Interviewer: What is the target, and where is its site?

Designer: It is a bacterial dienelactone hydrolase family protein, and the site is a strand with its neighbouring helices and loops. All structures and outcomes here are computed, with no experimental confirmation.

Interviewer: The target sequence is: MDNAVAVGYCFGGAAVLELAHSGASLRGIVSVHGGLETPAGQDYQQTQANLLIQHGSADQAVSLGQFAALIAELESAGIKHEATSYSGAPHAFSVFGSDNYRADADAKAWQRFTEFLGEVTRG

The 78-residue minibinder, our first parent sequence, is: MTFKERKKEAEKLKKELERVLKKALERGKKIAEENGEKGNLAALKKGKVLLFFFFDEPVDEESFEKRLKEAEEILKNQ

In silico complex, binder last:
């Protein structure tokens, strides 16, 4: 397993989940306010990475229903994961300069990411 | 290492992982095109650890440099 972590924001968040579907040999994969729907013909059966899912509870593009469905999918596949939905945070809550930026949620998400990074790269 | 130097290194490292990232990058590009935005990639290598950042719009360089330094410190003892 490569000592590597991928983190994706918005569209990058959906992209890194497809890395998980591919069975990429990564220690960790982090999706931040990304699309959570699993494309047809893909699943988490080959996933090797620990997953960190960071979602905004007020996200109008990616619903709480999709968030819950992802957690159920990961649990069914036996994939180690941690998932958090931040109260009041919309889509793109971590994007500086946007109307959707939420400093509190962004700070919490970043702090957890740095902790996760240290945890999964411990060698 | 500056943000620009890290972006140049990221392009080299992207080729190393191209097979693994191909579907994810295609998916990310499609979503960006549907929303009229450009994606960015940054990468950091420290010791034997690779960290890739995938985002769909330009980031504030000063804020991002602070975060890269924080990530570097976490990875320092890997």
């Amino acid at each position: 397993m490569d000592n590597a972590v991928a983190v994706g924001y918005c569209f990058g968040g959906a992209a890194v989940l497809e890395l998980a579907h591919s069975g990429a040999s990564l220690r960790g994969i982090v999706s931040v306010h990304g699309g959570l729907e699993t494309p047809a013909g893909q699943d988490y059966q080959q996933t090797q990475a620990n997953l960190l899912i960071q979602h905004g509870s007020a996200d109008q593009a990616v619903s709480l229903g999709q968030f819950a469905a992802l957690i159920a999918e990961l649990e069914s596949a036996g994939i180690k994961h941690e998932a958090t939905s931040y109260s009041g945070a919309p889509h793109a809550f971590s994007v500086f300069g946007s109307d959707n930026y939420r400093a509190d949620a962004d700070a919490k998400a970043w702090q957890r990411f740095t902790e996760f990074l240290g945890e999964v790269t411990r060698g | 290492m500056t943000f620009k130097e890290r972006k140049k290194e990221a392009e080299k490292l992207k080729k190393e992982l191209e097979r693994v990232l191909k579907k994810a990058l295609e998916r990310g590009k499609k979503i960006a095109e549907e929303n009229g935005e450009k994606g960015n990639l940054a990468a950091l290598k420290k010791g034997k650890v690779l960290l890739f950042f995938f985002f769909d719009e330009p980031v504030d360089e000063e804020s991002f440099e602070k975060r890269l330094k924080e990530a570097e410190e976490i990875l320092k003892n890997q």

What affinity change is expected for the binder mutant I31→V/V49→N/L50→P/F53→E?

Designer: A decrease, with no reliable pose. In the parent sequence, L50 pairs with the target strand and F53 rests on target V7 and W110. Proline and charge may suit these spots poorly, but no edit is isolated.

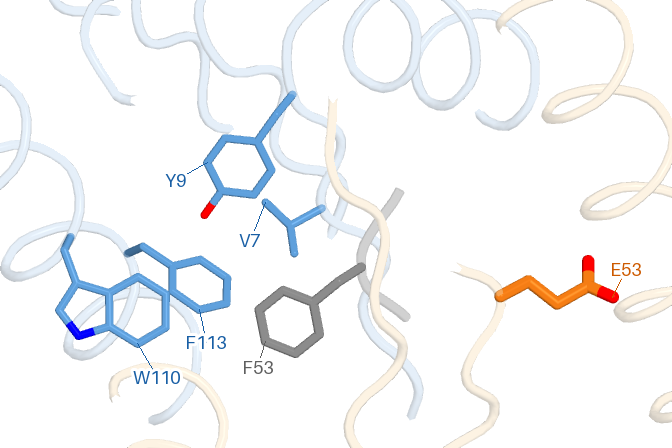
F53→E overlaid on the earlier pose, with the old side chain gray, the new orange, and target V7, Y9, W110 and F113 blue. The close-ups each come from a single predicted structure, whose polar contacts are dashed; a bond that most other predictions lack is treated as absent in the text.

Interviewer: Does binding get worse or better with L25→D?

Designer: Much better, the prediction says, and this becomes the parent sequence. The loop leucine has no stable partner, whereas aspartate hydrogen-bonds to target Q46 and pairs backbones with target S22. The binder shifts, its R19 gaining a salt bridge to target D2 and its V20 a backbone bond to target S25.

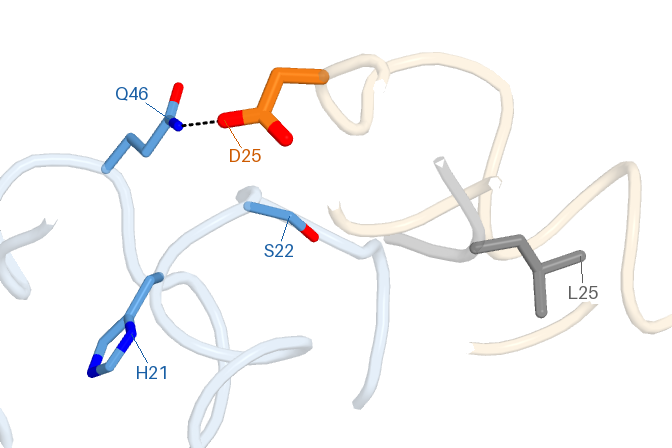
L25→D in the new pose, near target H21, S22 and Q46.

Interviewer: How does K48→I/F52→I/D60→V/Q78→L alter recognition?

Designer: Predicted recognition worsens sharply, leaving no dependable pose. Of these positions, only F52 is well engaged beforehand, pairing with target V5 and V7, so it is a plausible but unproven cause.

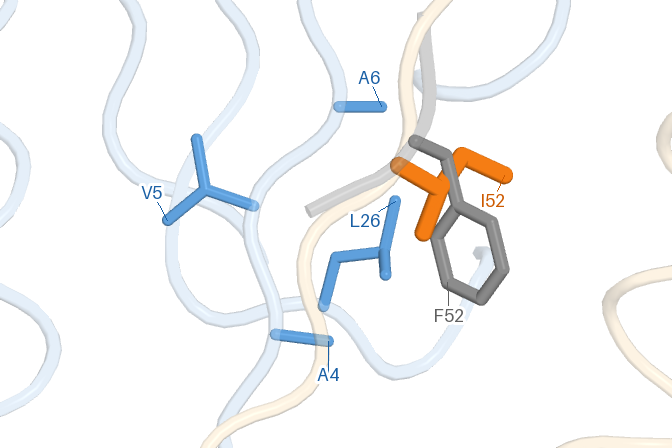
F52→I beside target A4, V5, A6 and L26.

Interviewer: Does G28→V/F54→Q/R67→W/L75→Y improve complementarity?

Designer: No, modelled binding is far worse and placement uncertain. The edits replace both F54, which fills a hydrophobic patch around target V16 and L19, and R67, which salt-bridges target D106.

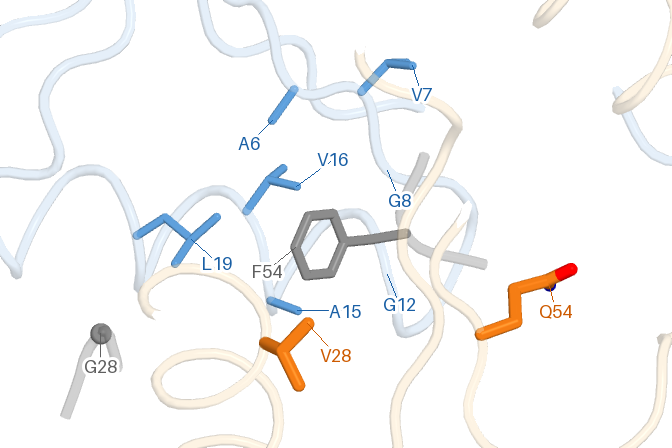
F54→Q/G28→V overlaid on the earlier pose, near target A6, V16 and L19.

Interviewer: What is the expected affinity change for A24→V/R27→E/F54→A/E70→I?

Designer: A large decrease, without a trustworthy pose. Alanine removes the F54 ring, and glutamate may repel target E18, the salt-bridge partner of binder R27.

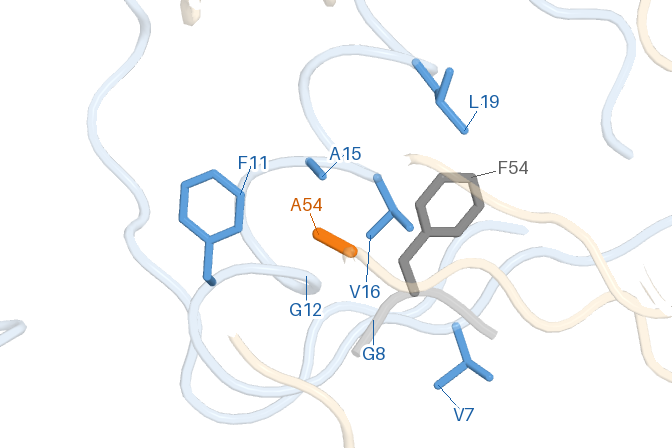
F54→A overlaid on the earlier pose, near target G12, V16 and L19.

Interviewer: Is binding worse or better with L50→P alone?

Designer: Worse, by prediction. This strand position keeps its backbone bond to target V5 but loses the one to target N3, consistent with proline lacking an amide hydrogen.

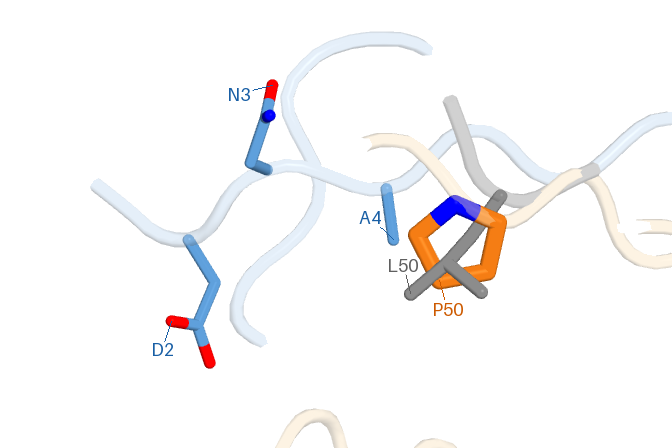
L50→P beside target D2, N3 and A4.

Interviewer: What does R27→W/F54→S/D60→F/E70→L do to recognition?

Designer: Computed recognition worsens greatly. The pose shifts, tryptophan cannot salt-bridge target E18, and serine only grazes target Y9, losing the packing and strand pairing of F54. Contacts from the new F60 and L70 apparently cannot compensate.

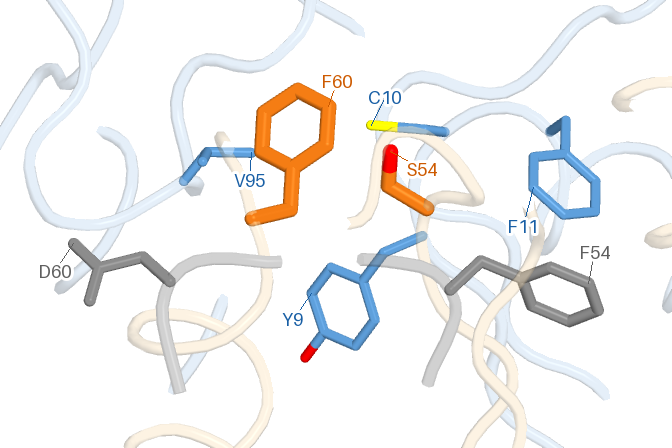
F54→S/D60→F in the new pose, near target Y9, C10, F11 and V95.

Interviewer: Does I31→V improve the fit?

Designer: No, predicted binding is about unchanged, so I31 stays. The shorter helix side chain still meets target A15 and E18, suggesting that its lost contact with target L19 matters little.

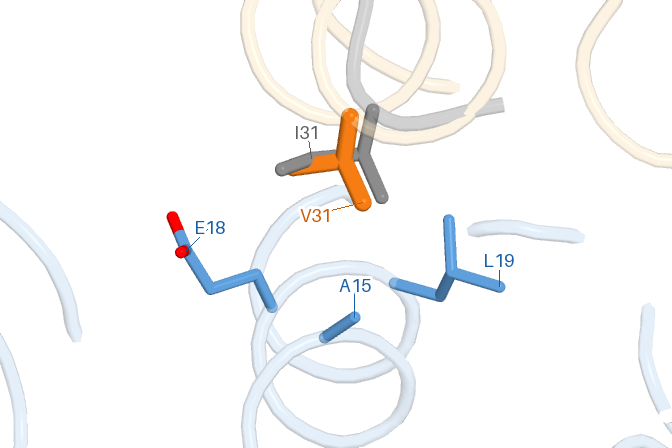
I31→V facing target A15, E18 and L19.

Interviewer: How is affinity expected to change with D56→L?

Designer: It falls steeply. Leucine still touches target C10 and F11, but loses the loop aspartate's hydrogen bond to the latter's backbone. Nonpolar contact seems a poor substitute.

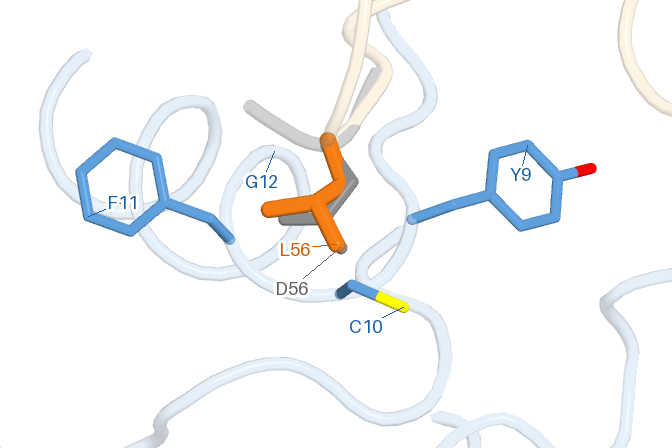
D56→L beside target C10 and F11.

Interviewer: Is I31→L/F53→L/F54→W/R67→M worse or better for binding?

Designer: Far worse in the prediction, with no settled pose. Tryptophan may crowd the space F54 occupies, and methionine cannot salt-bridge target D106, but the effects are inseparable.

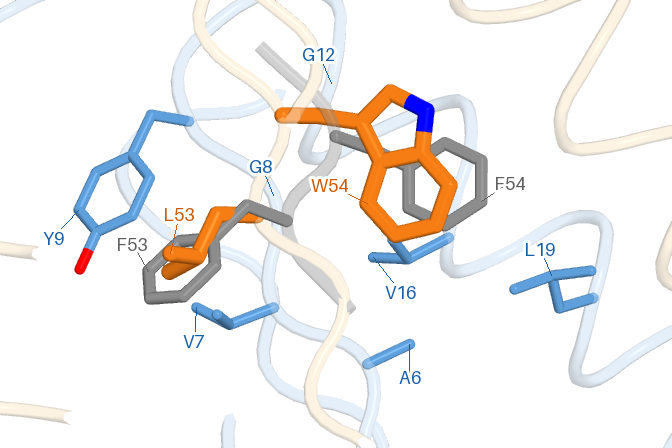
F54→W/F53→L near target V7, Y9, V16 and L19.

Interviewer: How does D25→L/V59→K alter recognition?

Designer: Modelled recognition is much poorer. Restoring leucine loses the bonds to target S22 and Q46, along with those gained by binder R19 and V20. Position 59 has no lasting contact either way, so the reversal is the likelier cause.

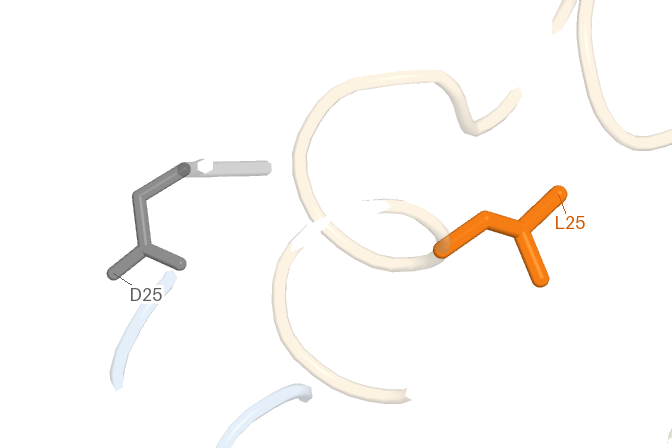
D25→L, with the old binder overlaid on the new pose.

Interviewer: Does F53→I/A71→L improve complementarity?

Designer: Yes, predicted binding improves, and both edits join the parent sequence. Isoleucine keeps target V7 while giving up target Y9. On the binder's third helix, A71 touches target W110, whereas leucine reaches target F113 and L117, perhaps filling that hydrophobic surface better.

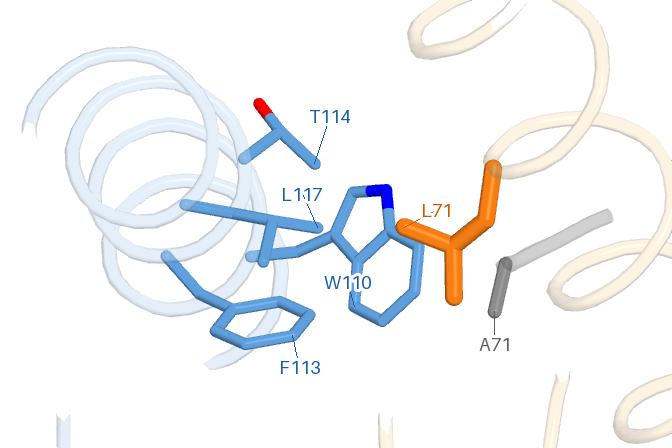
A71→L among target W110, F113, T114 and L117.

Interviewer: What affinity change is expected for N35→Q/V49→S/S63→R/R67→H?

Designer: An increase, and all are carried forward. Binder R63 takes over the salt bridge to target D106 from position 67, where histidine still lies against target W110. Glutamine reaches target F11, and serine trades packing against target T121 for a hydrogen bond to target N3. No edit earns the credit alone.

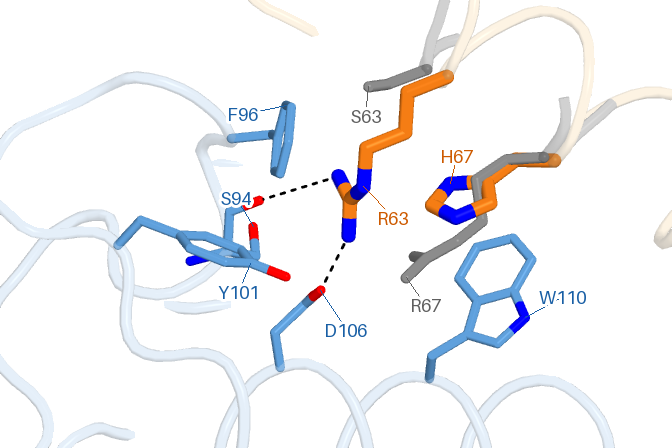
S63→R/R67→H near target F96, D106 and W110.

Interviewer: Does binding get worse or better with E16→R/Q35→K/F55→V/L75→E?

Designer: Much worse, as modelled, with no reliable placement. Charges replace Q35, next to target F11, and L75, next to target L117, and may suit those nonpolar partners badly. Binder F55 only brushes target Y9 beforehand.

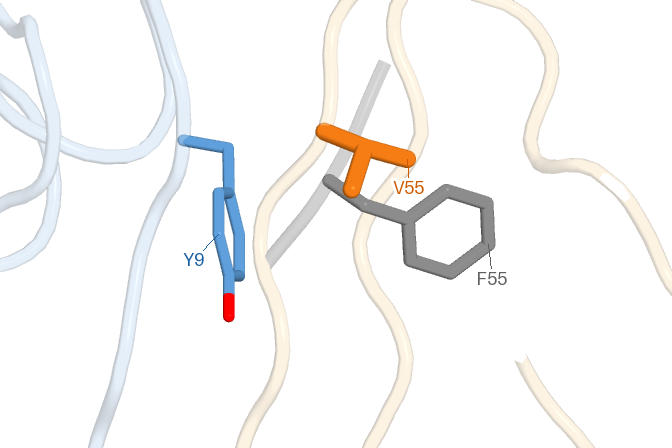
F55→V beside target Y9.

Interviewer: How does V20→I affect recognition?

Designer: Predicted recognition worsens greatly. Isoleucine keeps valine's contacts with target S25 and L26, so local contacts do not explain it. Farther away, binder R27 loses its salt bridge to target E18, which may contribute.

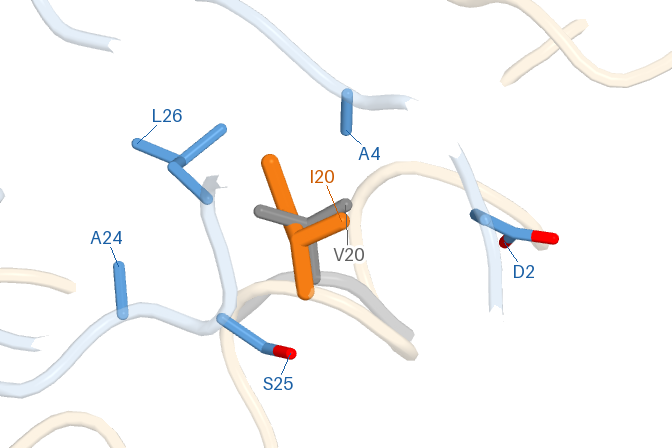
V20→I near target A24, S25 and L26.

Interviewer: Does G28→N improve the fit?

Designer: No, computed binding is far weaker. Asparagine hydrogen-bonds to target S22, but binder A24 loses its packing there and binder D25 its backbone bond. Glycine probably leaves room for that loop to sit close.

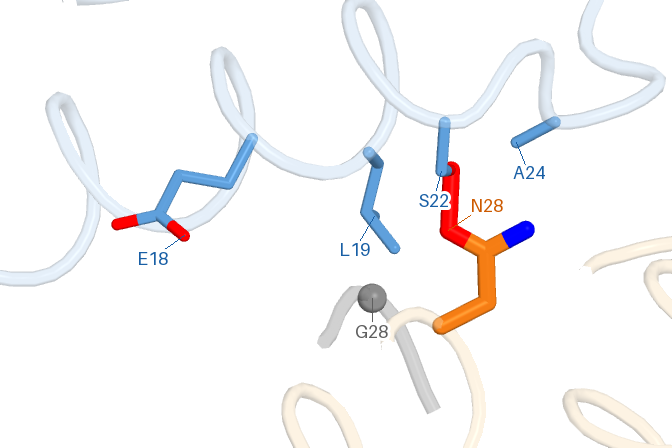
G28→N near target E18, L19 and S22.

Interviewer: What is the expected affinity change for D25→I/S49→V?

Designer: A large decrease. Like leucine, isoleucine at 25 lets go of target S22, and binder R19 and V20 lose their bonds too. Valine also swaps the hydrogen bond to target N3 for packing, so either edit may contribute.

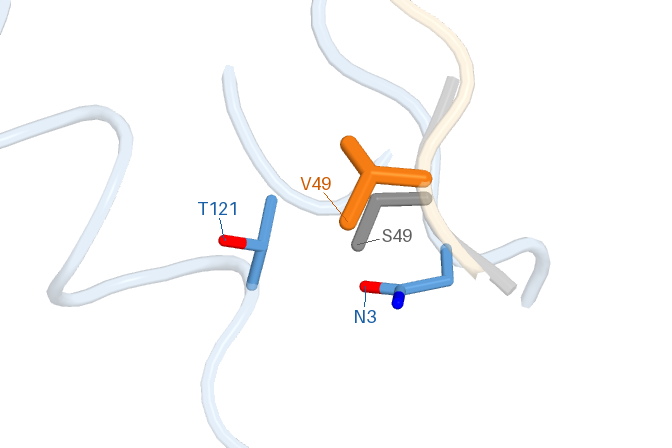
S49→V near target N3 and T121.

Interviewer: Is binding worse or better with L50→P in this parent sequence?

Designer: Far worse, by prediction. The backbone bond to target N3 disappears again, and binder R27 loses touch with target P39. The contacts do not clearly explain the larger penalty.

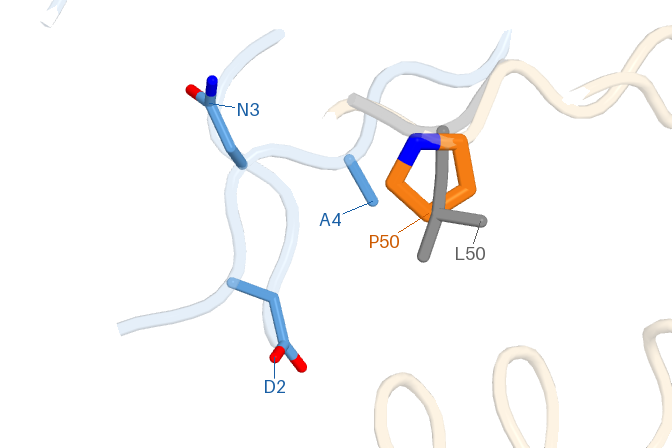
L50→P next to target D2, N3 and A4.

Interviewer: How does K48→E alter recognition?

Designer: Modelled recognition worsens. Both loop residues only skim target N3, and lysine also grazes target G123, so contacts offer little explanation.

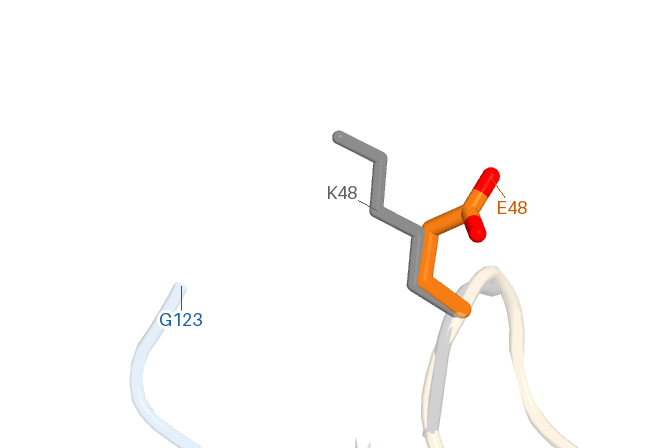
K48→E near target G123.

Interviewer: Which design comes out best overall?

Designer: The one carrying L25→D/N35→Q/V49→S/F53→I/S63→R/R67→H/A71→L, with a confidently modelled interface and far better predicted binding than the start: MTFKERKKEAEKLKKELERVLKKADERGKKIAEEQGEKGNLAALKKGKSLLFIFFDEPVDEERFEKHLKELEEILKNQ

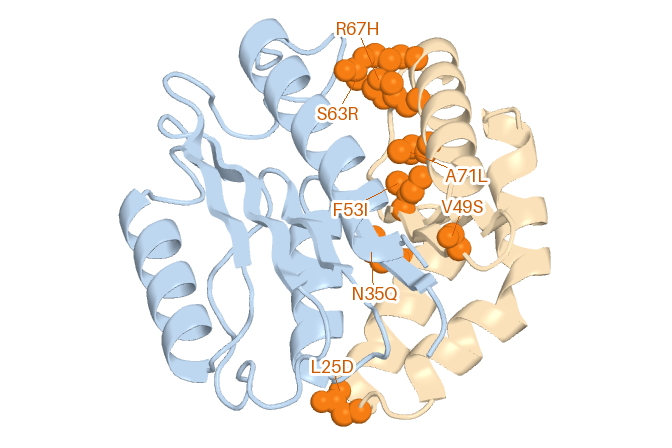
The final complex, target pale blue and binder pale orange, with changed side chains as orange spheres.

Interviewer: What does this target want from a binder?

Designer: The predictions favor a hydrophobic strand at binder positions 50 to 54, pairing backbones with target N3 to Y9, with phenylalanine at 54 against target V16 and L19. Beside it, they favor aspartate at binder 25 and 56 for hydrogen bonding, valine at 20 and glycine at 28.

The preferred design also has arginines at 19, 27 and 63 facing target D2, E18 and D106, and leucine at 71 against target W110 and F113, though none of these is isolated. Binder position 31 tolerates valine.

The predictions disfavor proline at binder 50, leucine at 56, glutamate at 48, hydrophobic residues at 25, and added bulk at 20 or 28. Every mutant replacing F54 also fares much worse, though always alongside other edits.